Student: What is the starting design, and how does it sit on its target?

Tutor: It is a 73-residue minibinder against the UPF0102 protein SacsacDRAFT_0117 from Saccharibacillus. All structures and outcomes here come from a prediction model, not from measurement, and real binding may differ.

The target sequence is MSESSKTKPSTTVDGSAIHKKIVSPTRKDKGKAAEEAAASYLQQQGWRIIERNWSCRSGELDMIAEQGEILLFVEVRSRSGLGYGMPAESIDARKIQQVRRTAEVYLHRFGISDRPIRFDAVAVMLGRDLEIRSLKHIEDAF

The starting binder is DRRRIFERYKRRFERLFRERGLNDLQVYPDRANGDFVVVEFGGRRYYFNLNSPFFERDLRAFQRDLERYLRRR

Backbone model:
């Protein structure tokens, strides 16, 4: 008997079968859902996703996409208690510098030069069932 | 009716910007994805899911944040 369709990573739990119907999404589940929503959104906007969760010693890049000549670095966040984050409060300076440095490493490693680059932010607000309630996209966020 | 809710909030957002002499607001349904409405200004786009049971609540919360943001301008 094949078990390929039943190899769900979250089904091997102890007595949690009683709680399956009422189990709330974890922070990890929300983060993954937000990344999928952001990817789908960017693709619908005409972006081609070329990397997800790329990392090096300098840090991580959540999502890298391209459209025409533009190479886009996207910071993806799930909204969890930060309100709508009106402009200018979304990303602190330390994170901005980390992302920019990590992007420089990426560009150098893959020999990318003379392309326009842009850094955007996408924040996704999810409901209890991980449905998309709202999404915020800030171009040139940092 | 979700469309009536959208139109009501669209008029409110337009009024908030007009009262301050601002003209960079666009509020429209997303033509590429008909399940969202968009509020756009200053290189920022906010998408609200018409099919979410929280649609009006989310627009109402957004209005409060927008009013606060515009007061500081």
């Amino acid at each position: 008997m094949s078990e390929s369709s039943k190899t769900k990573p979250s089904t091997t739990v102890d007595g949690s079968a009683i709680h399956k119907k009422i189990v709330s999404p974890t922070r990890k589940d929300k983060g993954k859902a937000a990344e999928e929503a952001a990817a789908s959104y960017l693709q619908q906007q005409g972006w081609r996703i070329i990397e997800r969760n790329w990392s090096c010693r300098s840090g991580e890049l959540d999502m890298i996409a391209e459209q025409g000549e533009i190479l886009l670095f996207v910071e993806v966040r799930s909204r969890s208690g930060l309100g709508y984050g009106m402009p200018a409060e979304s990303i602190d300076a330390r994170k901005i510098q980390q992302v920019r440095r990590t992007a420089e490493v990426y560009l150098h490693r893959f020999g990318i030069s003379d392309r326009p680059i842009r850094f955007d932010a996408v924040a996704v607000m999810l409901g209890r069932d991980l449905e998309i309630r709202s999404l915020k996209h800030i171009e040139d966020a940092f | 009716d979700r469309r009536r809710i959208f139109e009501r909030y669209k008029r409110r957002f337009e009024r908030l910007f007009r009262e301050r002499g601002l003209n960079d607001l666009q509020v429209y349904p997303d033509r590429a994805n008909g399940d969202f409405v968009v509020v756009e200004f200053g290189g920022r786009r906010y998408y609200f899911n018409l099919n979410s049971p929280f649609f009006e609540r989310d627009l109402r919360a957004f209005q409060r944040d927008l009013e606060r943001y515009l007061r500081r301008r």

The binder's third strand runs along a target strand, with backbone hydrogen bonds from binder G43, R45, Y47 and N49 to target E139, H137, L135 and R133, respectively. On the binder's second helix, D58 forms a salt bridge with target R133, while D65 and Y69 rest against the target loop carrying M86 and P87.

Student: What happens with R45→D + N49→V + F54→D + D65→L?

Tutor: This mutant underperforms badly in silico. Binder R45 has a salt bridge to target E139, so aspartate could turn attraction into repulsion. Binder N49 and F54 lie against target R133, and D65 against M86. The mutant cannot be placed reliably, so its new contacts are unknown and no single swap can be blamed.

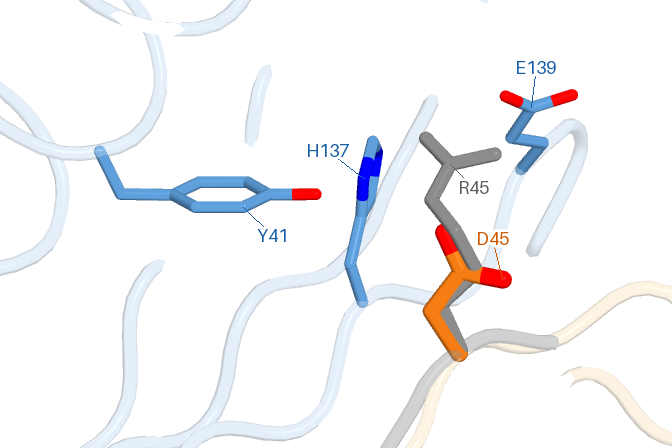
R45→D, overlaid on the earlier design's pose near target Y41, H137 and E139, with the old side chain gray, the new one orange and target residues blue. Here and below, any dashes link polar atoms that lie close in one sampled model; only those that persist from model to model count as bonds in the text.

Student: And D65→G alone?

Tutor: The modelled interaction gets much weaker. The aspartate rests on target M86, whereas glycine only grazes G85, and binder R44 also loses contact with target P87. Removing the side chain probably takes away support for that loop, and glycine may loosen the binder's helix too.

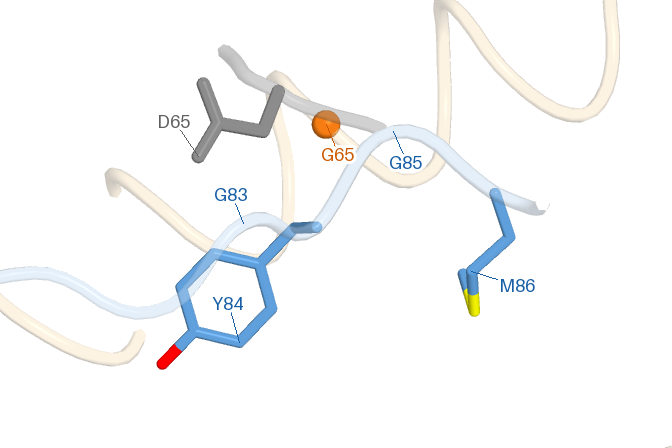
D65→G beside target G83, Y84, G85 and M86.

Student: How about A32→L + F36→L + Y46→H + D58→E?

Tutor: The calculation strongly disfavors it. Binder A32 has no lasting target contact, but F36 meets target I132, Y46 lies along K136, and D58 pairs with R133. Shrinking two aromatic side chains and lengthening the acid could upset that fit, though no dependable pose emerges to confirm it.

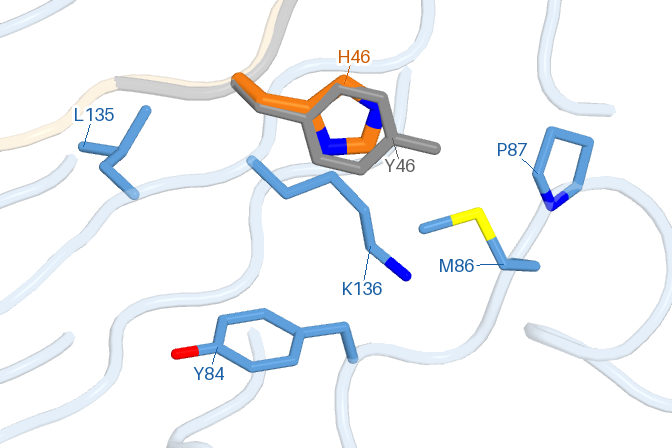
Y46→H, overlaid on the earlier design's pose near target Y84, M86, P87 and K136.

Student: What does Y47→N + D58→W + D65→V + R72→H do?

Tutor: It is predicted to be very harmful. Binder Y47 loses the ring that covers target Y41 and L135. Binder D58 and R72 give up the charges that pair with target R133 and E89, and valine, a poor helix former, replaces D65 beside M86. Any of these could matter, and the mutant's position is too uncertain to tell which.

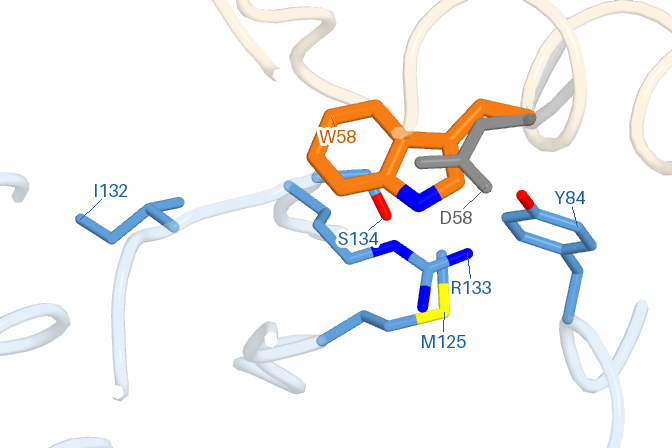
D58→W, overlaid on the earlier design's pose near target Y84, M125, I132 and R133.

Student: What about S52→G?

Tutor: That swap is expected to hurt a great deal. Binder S52 only brushes target R133, yet the glycine mutant has no trustworthy placement. The contacts don't explain this; perhaps the loop following the binder's third strand becomes too flexible.

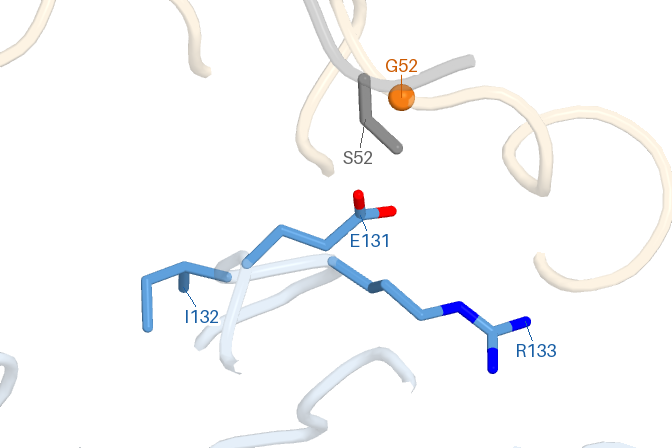
S52→G near target E131, I132 and R133.

Student: How does R44→A fare?

Tutor: It outperforms the starting design in silico and becomes the current lead. The arginine on the third strand leans on target P87 and I138. Alanine touches them only lightly, but binder F41 now settles against P87. A plausible reading is that a long, charged side chain crowds this nonpolar spot, and trimming it lets the phenylalanine in.

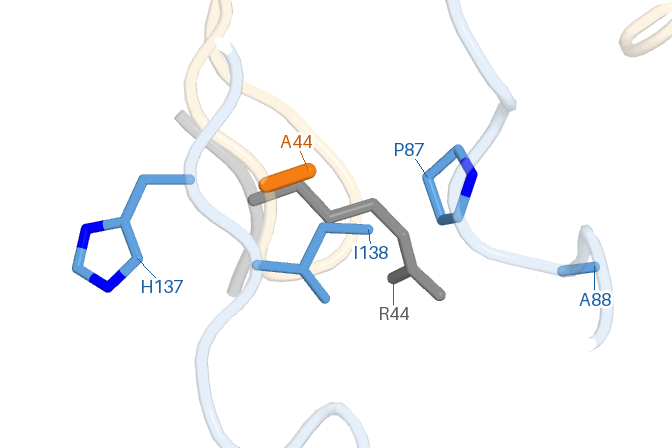
R44→A with target P87, A88, H137 and I138.

Student: On that lead, what comes of F36→L + F62→I + L66→E + Y69→F?

Tutor: The modelled interaction becomes far weaker. Binder F36 contacts target I132, while F62, L66 and Y69 surround target M86, with L66 only just reaching it. A charge next to methionine, along with fewer aromatic rings, may spoil this greasy patch or the binder's own core. Without a credible pose, that remains a guess.

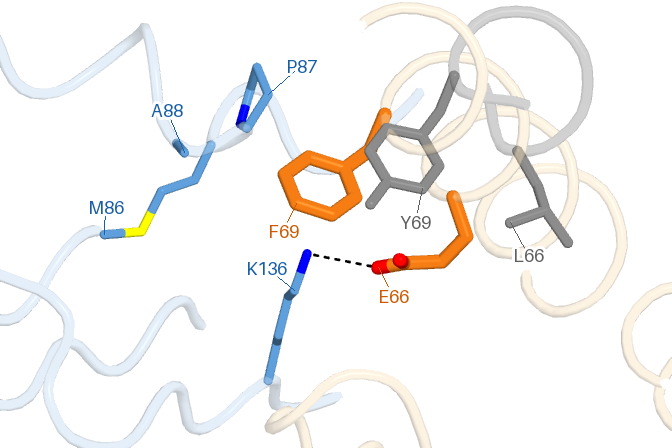
Y69→F and L66→E near target M86, P87, A88 and K136.

Student: And Y47→L + D58→Q + F62→M + L66→Y?

Tutor: This mutant falls far behind the current lead in silico. It removes binder Y47's ring from target Y41 and L135, neutralizes the partner of target R133, and reshapes the helix face over M86. Keeping nonpolar residues at 47 and 62 is apparently not enough here, but no reliable pose shows which swap matters.

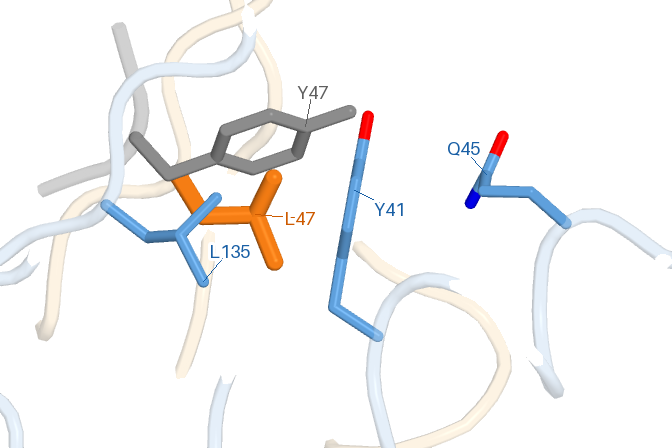
Y47→L near target Y41, Q45 and L135.

Student: What is the prediction for R57→E?

Tutor: It is predicted to be helpful, and this mutant becomes the current lead. Binder R57, on the second helix, puts a positive charge close to target R133. Glutamate makes only glancing contact with R133, so the gain probably comes from relieving repulsion, as no new salt bridge appears.

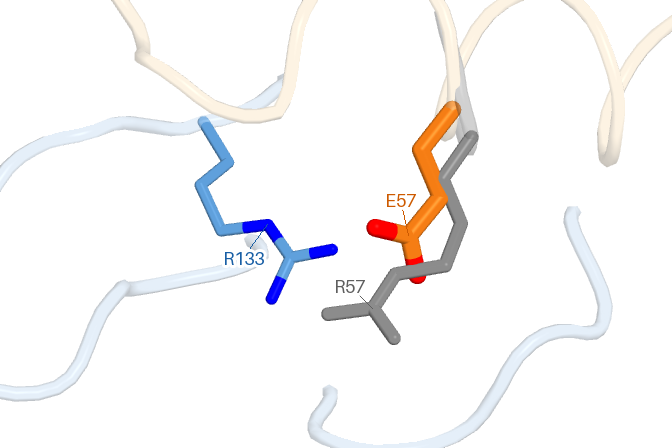
R57→E beside target R133.

Student: What happens with G42→Q + A44→E + R45→K + S52→H?

Tutor: It is heavily disfavored by the calculation, despite new contacts. Binder Q42 reaches target P87, E44 forms a salt bridge with K136, and H52 hydrogen-bonds to E131. Binder K45 keeps the salt bridge to target E139 but lacks arginine's side-chain hydrogen bonds to Y41 and H137. Binder Y46 also loses the bond it has in the lead to the backbone of target G85. Putting a larger, charged residue back at 44 may be costly, though that swap isn't isolated.

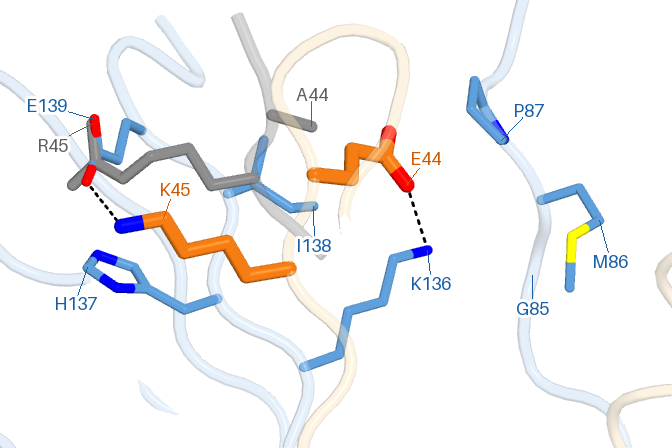
R45→K and A44→E near target P87, K136, H137, I138 and E139.

Student: How does F36→W + R45→S + Y46→F + Y69→W do?

Tutor: It is expected to hurt considerably. Binder W36 spreads from target I132 onto S134, and W69 hydrogen-bonds to the backbone of P87 but leaves A88. Binder S45 keeps the backbone bond to target H137 while losing arginine's side-chain interactions, including the salt bridge to E139. Binder F46 still lies against target Y84, M86 and K136, but has no hydroxyl for G85. Either the lost polar contacts or the bulky tryptophans could be responsible.

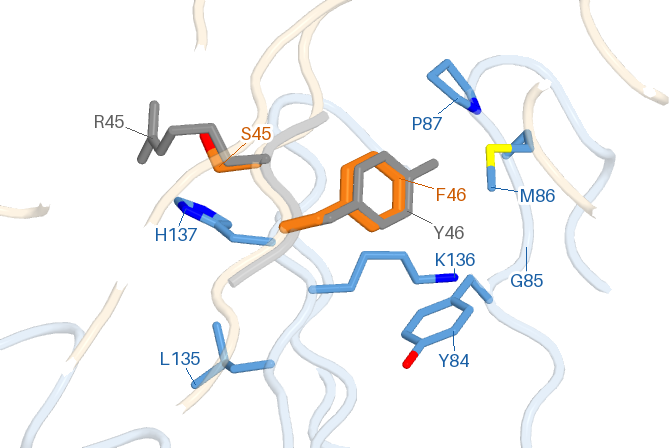
Y46→F and R45→S near target G85, M86, K136 and H137.

Student: And G43→K + R45→S + Y46→F + A61→V?

Tutor: The modelled interaction gets stronger, so all four swaps go into the current lead. Binder K43 keeps the backbone bond to target E139, lies along E139 and D140, and adds a salt bridge to D140. On the helix, V61 rests on target G83, where alanine only skims L82 and Y84. Binder S45 and F46 again give up their side-chain polar contacts, with F46 now on target M86, P87 and K136, and binder Y47 loses a hydrogen bond to target Y41.

The two shared swaps are therefore tolerable in this company. Either the tryptophans harm the previous mutant, or K43 and V61 compensate here, or both.

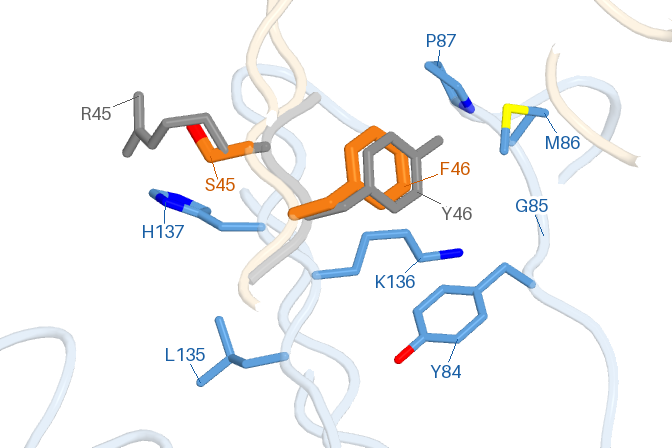
Y46→F and R45→S near target M86, P87, K136 and H137.

Student: What does N33→D change?

Tutor: It is predicted to be harmless but no help, so the lead stands. In this binder loop, asparagine hardly reaches target Q44, and aspartate hydrogen-bonds to it. An exposed bond at the rim may gain little over bonding to water.

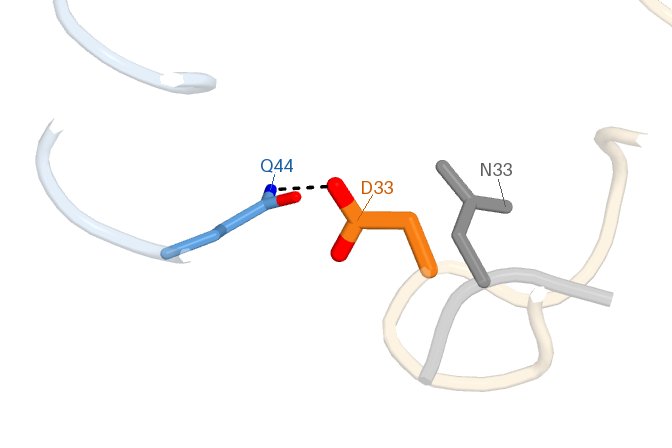
N33→D beside target Q44.

Student: And Y69→W alone?

Tutor: The modelled interaction stays about the same, and the swap is not kept. Binder Y69 touches target M86, P87 and E89, while tryptophan holds no consistent contact, so this end of the helix seems dispensable for contact in this lead. That shifts suspicion in the double-tryptophan mutant toward F36→W, although the background differs.

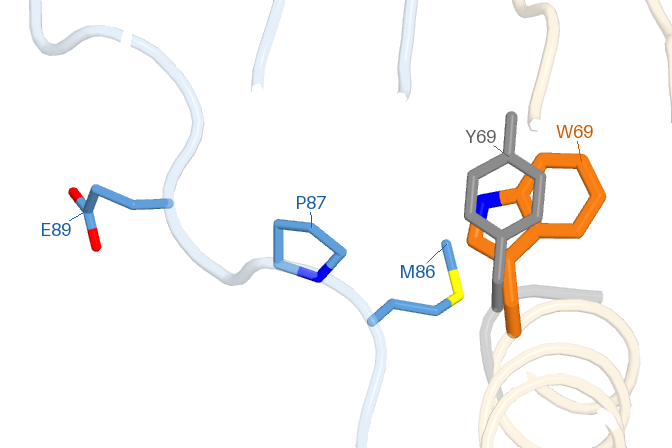
Y69→W near target M86, P87 and E89.

Student: How about R20→Q + K43→R + N51→R + D65→E?

Tutor: The calculation rates it about level with the current lead, which stays. Binder positions 20 and 51 make no stable target contact before or after. Binder R43 keeps the salt bridge to target D140 and adds a bond to its backbone. Binder E65 stays on target M86, but loses the bond that D65 makes to Y84's backbone in this lead and approaches the like-charged E89. Binder Y69 gains target A88, while V61 leaves G83. Small gains and losses may cancel.

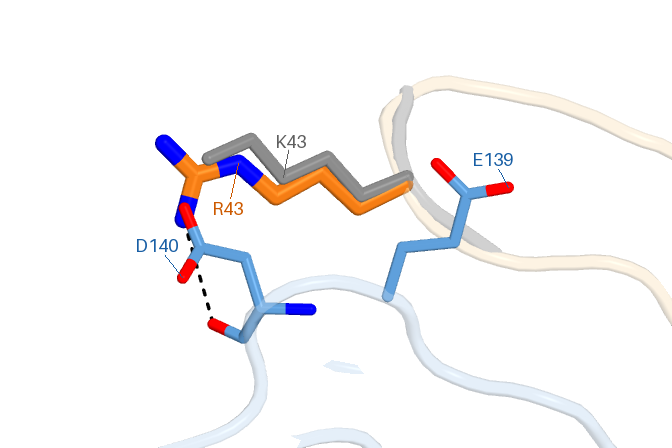
K43→R with target E139 and D140.

Student: What happens with F54→A?

Tutor: It is neutral in silico and isn't carried forward. The binder's loop phenylalanine lies against target R133, and alanine scarcely reaches it. The ring seems unnecessary, perhaps because binder N49 and D58 already hold that arginine.

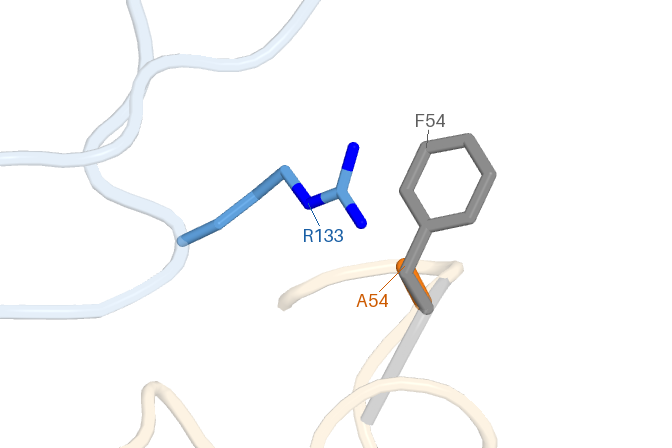
F54→A beside target R133.

Student: Which design is best overall?

Tutor: The one carrying G43→K + R44→A + R45→S + Y46→F + R57→E + A61→V. It far outperforms the start in silico, and its interface is predicted with confidence.

Its sequence is DRRRIFERYKRRFERLFRERGLNDLQVYPDRANGDFVVVEFGKASFYFNLNSPFFEEDLRVFQRDLERYLRRR

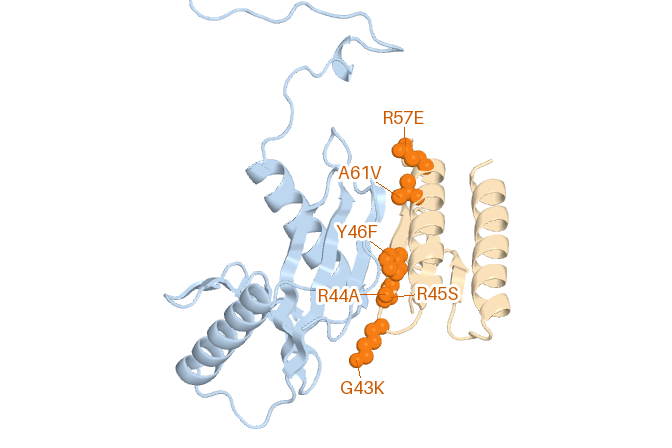
The final complex, with the target pale blue, the binder pale orange and side chains that differ from the start as orange spheres.

Student: So what does this target want from a binder?

Tutor: The predictions favor a strand whose backbone pairs with target R133, L135, H137 and E139 through binder positions 49, 47, 45 and 43. Around it, the best design keeps aromatic rings: binder F36 on target I132, Y47 on Y41 and L135, and F41, F46, F48 and F62 along the Y84 to P87 loop. Mutants replacing F36, Y47 or F62 all fare poorly in silico, though always with other swaps present.

The calculation favors a small residue at binder 44 and acids at 57 and 58 near target R133. Lysine or arginine at 43 suits target D140, and valine at 61 fits against G83, although neither is tested alone. Binder 65 appears to need a side chain against target M86, with aspartate or glutamate tolerated, while 33, 54 and 69 look more forgiving. The predictions argue against glycine at 52 or 65, a positive charge at 57, and long, charged side chains at 44.